# Minibinder interface changes against a clostridial PTS sorbose subfamily IIB component

Target, the PTS system sorbose subfamily IIB component from Clostridia (possibly a single domain of it): MPITLVRVDDRVIHGQIVTRWAREKKCDEIIAVDDKIASDKVLSMVMKNAAPPGIKSSIYTIKDAIPKIIEARDSQKNYFIIVKTPITLLKLIEGGCDFIKEVIYGPSSARPNTVNVAPNASLTYEEIEACEQLHNWGVDITFQLVPDSKMYRWSDIREEFVKK

Starting minibinder, 77 residues: SFNPDFDPYEVMHVAEFLYKKFIIEGTGTPEEYELARDVVEFVSENRDYLKEWFKDDKESYDELMSDYEELKKEVNR

Folding the sequences together gives this model.
Amino acid sequence: MPITLVRVDDRVIHGQIVTRWAREKKCDEIIAVDDKIASDKVLSMVMKNAAPPGIKSSIYTIKDAIPKIIEARDSQKNYFIIVKTPITLLKLIEGGCDFIKEVIYGPSSARPNTVNVAPNASLTYEEIEACEQLHNWGVDITFQLVPDSKMYRWSDIREEFVKK
Amino acid sequence: SFNPDFDPYEVMHVAEFLYKKFIIEGTGTPEEYELARDVVEFVSENRDYLKEWFKDDKESYDELMSDYEELKKEVNR
């Protein structure tokens, strides 16, 4: 499968973390997706330069990312897809990237209006609802910091956080 | 130019990029120097907000503040 990692990370491209994951999963290129970052000249320049040597990084809006991710699916190269929130994944899947079936959820900082759902993972209600919708679509969500760390599956923990 | 709508993680990434350009590589451009001045001003004026934002992510806070302190020296020399 050419898309070897789909990851949620509120830092997006974090060089040391990319290096750690690239030891476990082949990666030639990163497709990062975020409307705000892609639309800002400074942030997009910064993100394009954030990947470690030997890995090309690109940053797209959701609209522009969809055809790029579909091309990546059929590519001879290996790709990481990185998004800042699970809400972006919902929109990518709705837009045609419905072959995404497995997601690694990286660390997410506590912020106003967040709930701690797993170690180092604090989500807003909107993010929790996004995880639940992804789950209902058959997407396997695993909270995991780095490749060898303990895994927490959304399917195992979700009932405590989903409202009636 | 510097966007006031950047969240603190985005500010941290800009600061890290500028630290690399000016402190590590020595390849910063005049436009990037102006951006560094903007970042230094923003961090200096918003320390309490940034500390609260990163209260459960001390590593990121320390990284931002370390890069900020080095950039501050660069822009104030």
């Amino acid at each position: 499968m050419p898309i070897t990692l789909v990851r949620v990370d509120d830092r997006v491209i974090h060089g040391q973390i990319v290096t750690r994951w690239a030891r476990e999963k082949k990666c030639d290129e990163i497709i990062a997706v975020d409307d705000k970052i892609a639309s800002d000249k400074v942030l997009s320049m910064v993100m394009k330069n954030a990947a470690p040597p030997g890995i090309k990084s690109s940053i797209y809006t959701i609209k522009d990312a969809i055809p790029k991710i579909i091309e990546a699916r059929d590519s001879q190269k290996n790709y990481f897809i990185i998004v800042k929130t699970p809400i972006t994944l919902l929109k990518l899947i709705e837009g045609g990237c419905d072959f995404i079936k497995e997601v690694i959820y990286g660390p997410s900082s506590a912020r106003p209006n967040t709930v701690n759902v797993a170690p180092n993972a604090s989500l807003t209600y909107e993010e929790i609802e996004a995880c639940e919708q992804l789950h209902n679509w058959g997407v396997d969500i695993t909270f995991q910091l780095v490749p060898d760390s303990k895994m927490y599956r959304w399917s195992d923990i979700r009932e405590e956080f989903v409202k009636k | 130019s510097f966007n006031p709508d950047f969240d603190p993680y985005e500010v941290m990434h800009v600061a890290e990029f500028l630290y690399k350009k000016f402190i590590i590589e020595g390849t910063g451009t005049p436009e990037e120097y102006e951006l560094a001045r903007d970042v230094v001003e923003f961090v200096s004026e918003n320390r309490d907000y940034l500390k609260e934002w990163f209260k459960d992510d001390k590593e990121s806070y320390d990284e931002l503040m370390s890069d900020y302190e080095e950039l501050k020296k660069e822009v104030n020399r």

The site on the target combined a largely nonpolar helical surface (V42, L43, M45, V46, M47, N49) with polar and charged residues, including D10, R11, K36, D40, K84 and S109. The binder met it mainly through its N-terminal loop and helix 1. All structures and binding effects described here were computed, and none is an experimental finding.

Each mutant was compared with its parent, the best design up to that point, which was initially the starting sequence. Changes always refer to binder residues.

## Helix 1 and its neighbors

The mutant combining D5→N, V14→K and F17→H was predicted to be strongly deleterious. In the parent, loop residue D5 made a backbone hydrogen bond with target K36, while V14 lay against target V42 and F17 covered target M45, V46 and N49. The mutant could not be placed reliably. Putting charged and polar side chains on this hydrophobic face of helix 1 was a plausible cause.

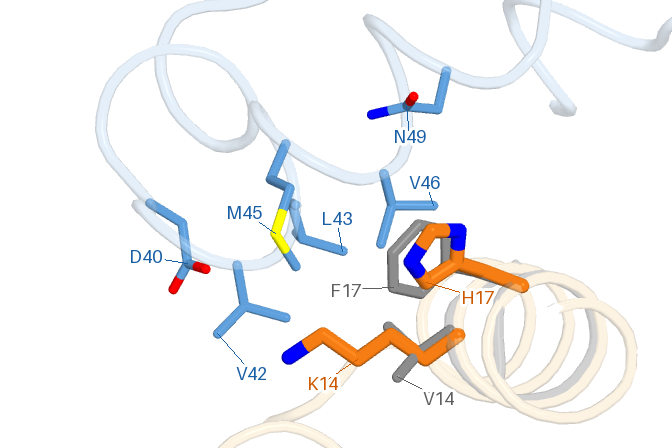
F17→H and V14→K overlaid on the parent's pose near target V42, M45, V46 and N49, with old side chains in gray, new ones in orange and target residues in blue. Only one of the repeated predictions is pictured each time, with dashes for its possible hydrogen bonds; a bond that most other predictions lack is treated as absent in the text.

With E10→D, M12→Y and F17→E, all in helix 1, predicted affinity decreased sharply, and the binding mode became uncertain. E10 had formed salt bridges with target K36 and K84 and touched L43, though it sat near the like-charged target D34. M12 had only grazed target R11. The shorter aspartate may have fallen short of the lysines, and glutamate was a poor chemical match for the surface under F17.

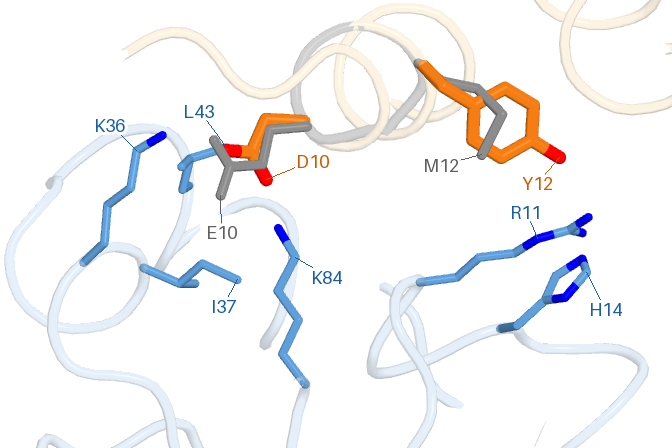
E10→D and M12→Y superimposed on the parent's pose near target R11, K36, L43 and K84.

Pairing F6→I with F17→P was predicted to destabilize the complex severely, leaving no dependable arrangement. The ring of loop residue F6 had rested on target D40, V42 and L43. The mutant removed aromatic rings at both ends of the hydrophobic contact, and proline, which lacks a backbone amide hydrogen, may also have distorted helix 1.

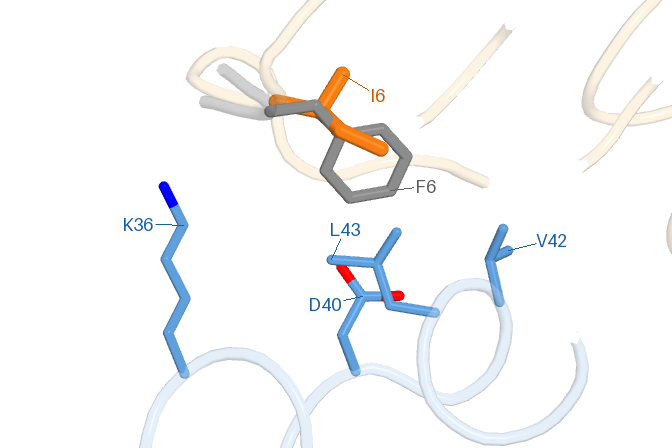
F6→I beside target K36, D40, V42 and L43.

The Y9→H, E10→W and L35→W mutant underperformed by a wide margin in silico. Y9 in helix 1 had contacted target D10 and R11 and hydrogen-bonded to S109, and L35 in helix 2 had leaned on target V42. No trustworthy complex emerged. The bulky tryptophans may have crowded the interface, although the three effects could not be separated.

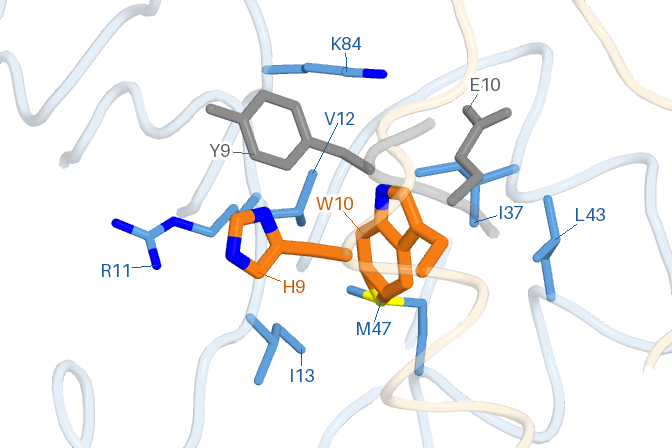
E10→W and Y9→H near target R11, I13, L43 and K84.

## The loops and helix 3

Predicted affinity decreased with D5→L, F6→M and D57→E. L5 kept the hydrogen bond to target K36, as expected for a backbone contact. In the loop before helix 3, D57 had only brushed target R11 and S109, whereas E57 hydrogen-bonded to S109. However, M6 retained only target L43 of its former partners, and binder V14 lost contact with target V42. This thinner packing probably outweighed the new bond.

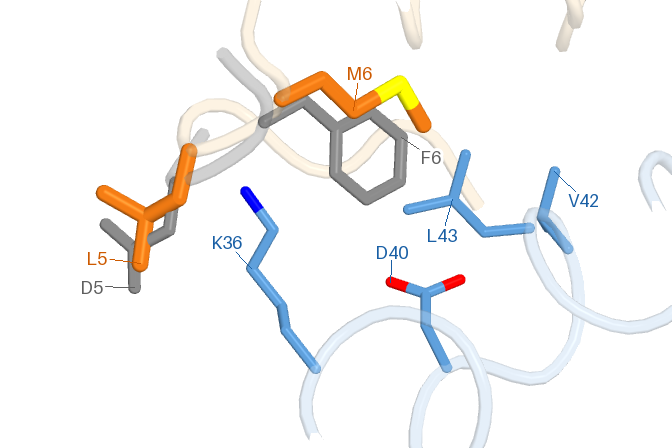
F6→M and D5→L beside target K36, D40, V42 and L43.

D67→N was predicted to be neutral. Neither side chain at this helix 3 position made a persistent contact with the target, consistent with its charge mattering little to the interface.

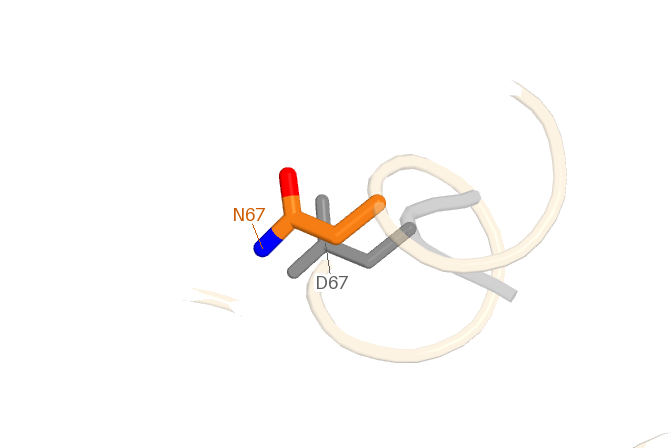
D67→N, with no target residue close enough to be drawn.

On its own, D57→M was predicted to be strongly deleterious, and the mutant had no well-defined position on the target. The faint contacts of D57 with target R11 and S109 did not explain so large an effect. The aspartate may have offered a favorable charge near the arginine or supported the shape of its own loop.

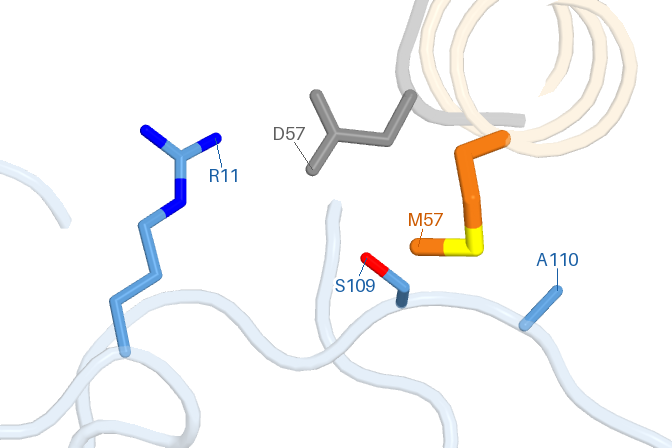
D57→M overlaid on the parent's pose near target R11, S109 and A110.

The F6→Y mutant outperformed the parent in silico. Tyrosine still lay against target D40 and L43 and added a hydrogen bond to D40, while contact with target V42 and the bond from binder N3 to D40 were lost. A ring bearing a hydroxyl appeared to suit this boundary between a nonpolar surface and a carboxylate. This mutant became the parent.

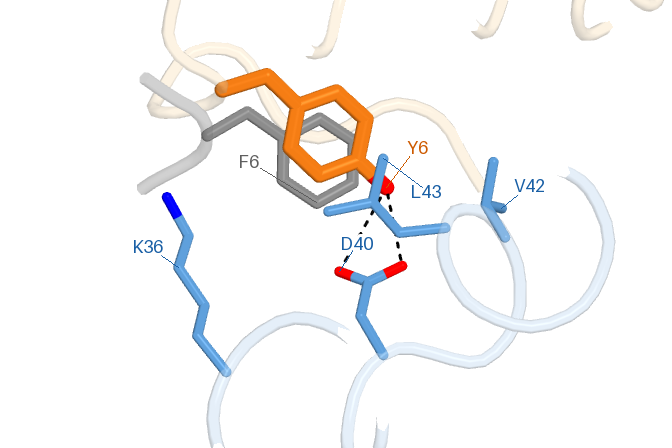
F6→Y beside target K36, D40, V42 and L43.

Together, S1→N, Y6→M and E32→D were predicted to destabilize the complex. M6 touched only target L43, giving up both the packing and the hydrogen bond at D40. Position 1 still grazed target V42, and D32 in helix 2 lost a marginal contact with target M45. Binder N3 and S60 gained hydrogen bonds to target D40 and R11, respectively, but binder E10 again approached the acidic target D34. Both M6 mutants thus underperformed, suggesting that a flexible chain was a poor substitute for the ring, though neither isolated the change.

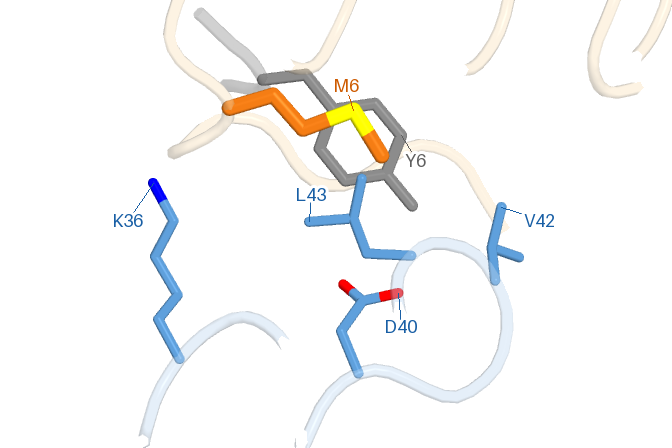
Y6→M beside target K36, D40, V42 and L43.

## Charged and polar positions around the site

A large decrease in predicted affinity followed D7→V, E10→H and E16→A. Loop residue D7 had paired with target K84, and E10 with both K36 and K84, whereas binder E16 in helix 1 had no lasting contact. The mutant could not be positioned with confidence. Removing both carboxylates facing the lysines was a possible explanation.

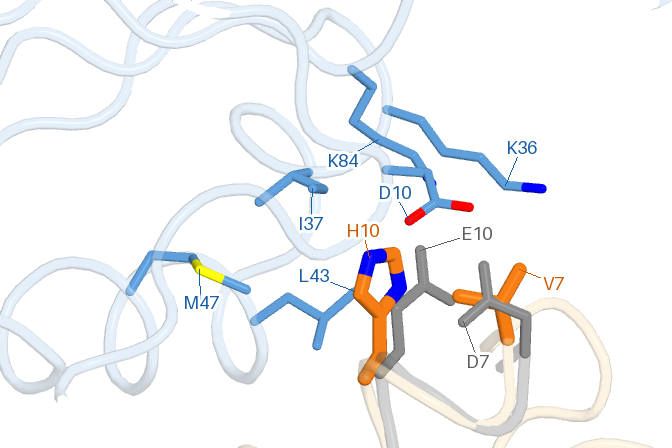
E10→H and D7→V near target D10, K36, L43 and K84.

Y9→R with E59→I left predicted affinity essentially unchanged. Y9 had rested on target D10 and R11, while R9 formed a salt bridge with D10 and a hydrogen bond to S109. Binder E10 gained packing against target K36, but binder H13 lost its hydrogen bond to the target R11 backbone and its contact with M47. Position 59 in helix 3 remained unengaged. Gains and losses apparently canceled, and the parent was kept.

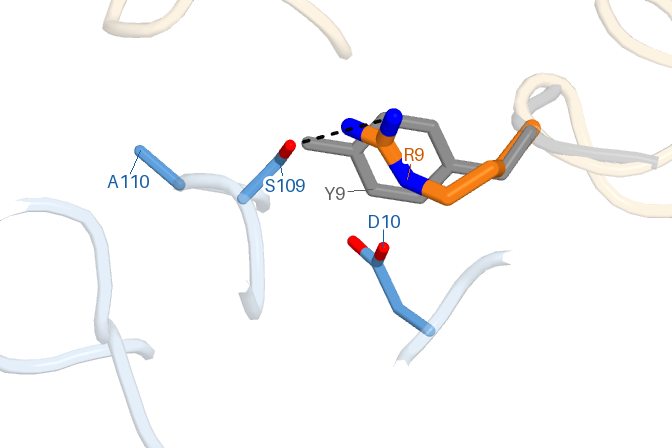
Y9→R near target D10, S109 and A110, with the parent superimposed on the mutant's pose.

The helix 3 changes E59→Q and E63→Y were predicted to be deleterious. Position 59 again made no steady contact. E63 had hydrogen-bonded to target H14, and Y63 bonded to target Q16 instead. Glutamate may have been the better partner for this polar edge, but the exchange did not clearly account for the result.

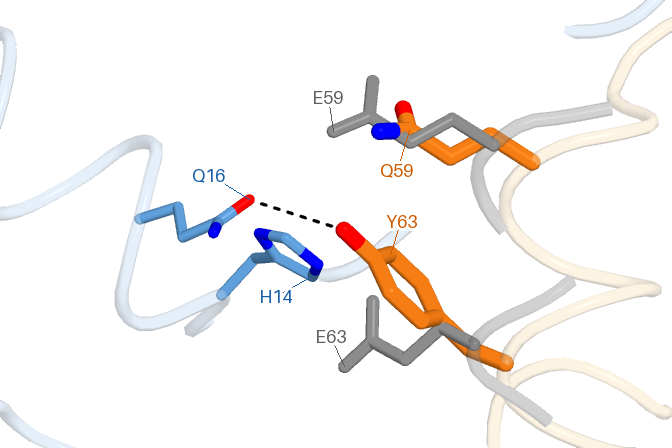
E63→Y and E59→Q near target H14 and Q16.

The mutant carrying E10→R, L35→V and D57→E fell far below the parent in silico and gave no reliable complex. Arginine put a positive charge where E10 had paired with target K36 and K84, which probably caused repulsion. Valine also shortened the side chain that had reached target V42, while D57 had no stable contact in this parent.

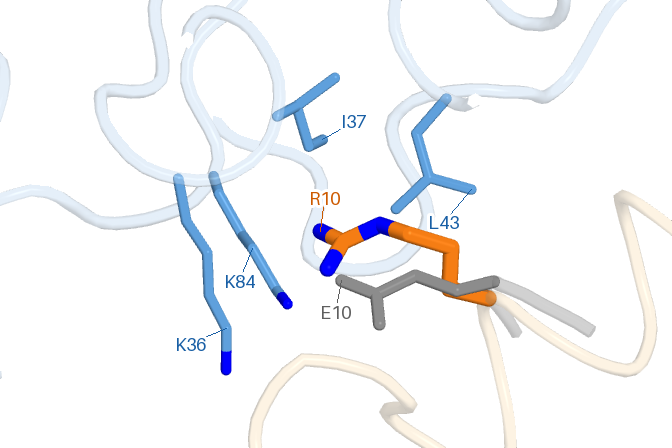
E10→R near target K36, I37, L43 and K84.

Combining E10→R with F17→W and E32→K was likewise predicted to destabilize the complex greatly, with the binding mode unresolved. Besides repeating the charge reversal, it enlarged the ring over target M45, V46 and N49 and placed lysine where E32 had skimmed M45. The shared arginine was a reasonable suspect, but it was never tested alone.

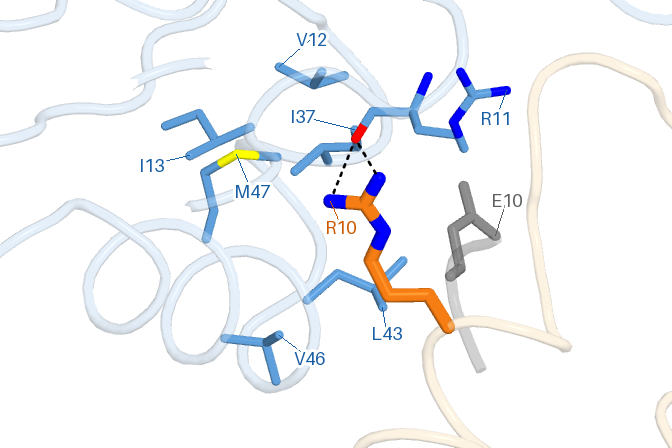
E10→R near target R11, I13, L43 and M47.

## The target-facing side of helix 1

V14→I had no appreciable effect on predicted affinity. Valine had contacted target V42, and isoleucine reached L43 as well. The position evidently accommodated a slightly larger branched side chain without profiting from it, so the change was not carried forward.

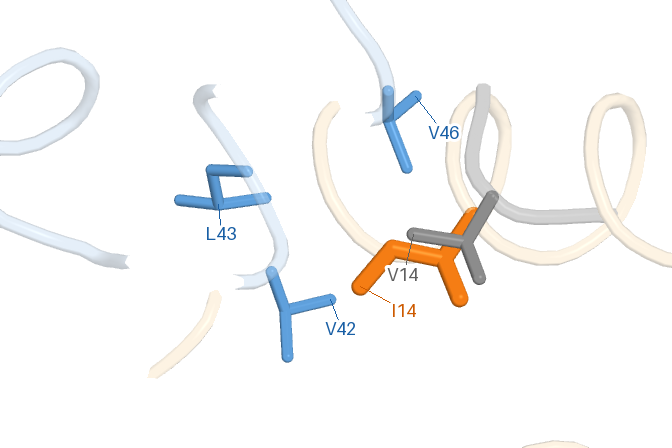
V14→I beside target V42, L43 and V46.

Predicted affinity increased with D7→E and E10→Q. The longer E7 preserved the salt bridge to target K84. Q10 stayed against target L43 but gave up the salt bridges to K36 and K84, so these were not indispensable. Binder V14 gained contact with target V46, and Y9 lost contact with target D10. A neutral side chain of glutamate's length may have been easier to bury beside L43, although neither change was isolated. Both entered the new parent.

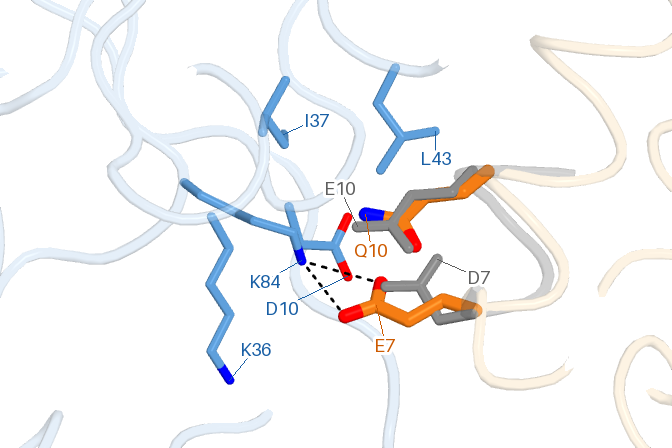
E10→Q and D7→E near target D10, K36, L43 and K84.

The combination of H13→Q, E34→Q and D67→N was predicted to be beneficial. H13 had simply rested against target R11, whereas Q13 hydrogen-bonded to the backbone of target R11 and I13. A flexible amide that can both donate and accept hydrogen bonds suits exposed loop backbone. Binder positions 34 in helix 2 and 67 made no steady contact before or after, and D67→N had earlier been neutral. Q13 was therefore the likeliest contributor, though this remained an inference. All three changes were retained.

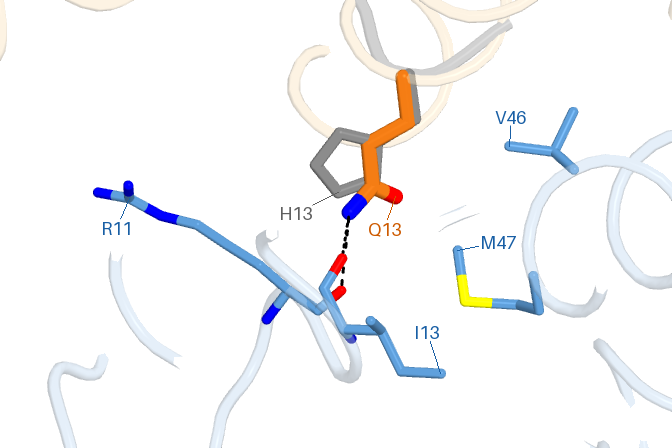
H13→Q near target R11, I13, V46 and M47.

## The interface as a whole

The best design overall was this last mutant: SFNPDYEPYQVMQVAEFLYKKFIIEGTGTPEEYQLARDVVEFVSENRDYLKEWFKDDKESYDELMSNYEELKKEVNR

It carried F6→Y, D7→E, E10→Q, H13→Q, E34→Q and D67→N, and it far outperformed the starting design in silico, with a confidently modelled interface.

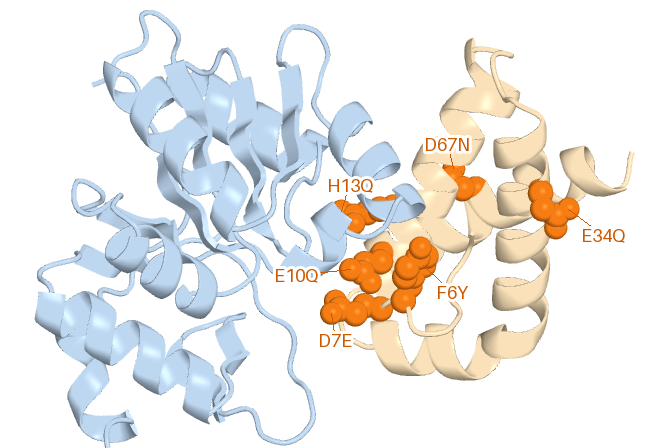
The final complex, with the target in pale blue, the binder in pale orange and side chains that differ from the start as orange spheres.

Against the target's helical surface, the predictions favored hydrophobic side chains: valine or isoleucine at binder position 14 near target V42 and V46, F17 over M45, V46 and N49, and L35 against V42. At the edge of this surface they favored tyrosine at position 6, which covered target V42 and L43 while hydrogen-bonding to D40.

Around that core, the favored design offered an acid at position 7 for target K84, a neutral Q10 against L43, and Q13 for the backbone of R11 and I13. Binder Y9 and D57 also engaged target R11, through a hydrogen bond and a salt bridge respectively, although arginine was tolerated at position 9 in an earlier parent.

The clearest change to avoid was D57→M. The predictions also disfavored mutants with a nonaromatic residue at position 6, lysine at 14, any tested replacement of F17 or L35, or aspartate, histidine, tryptophan or arginine at 10. Those changes always came with others, so their individual costs remained uncertain.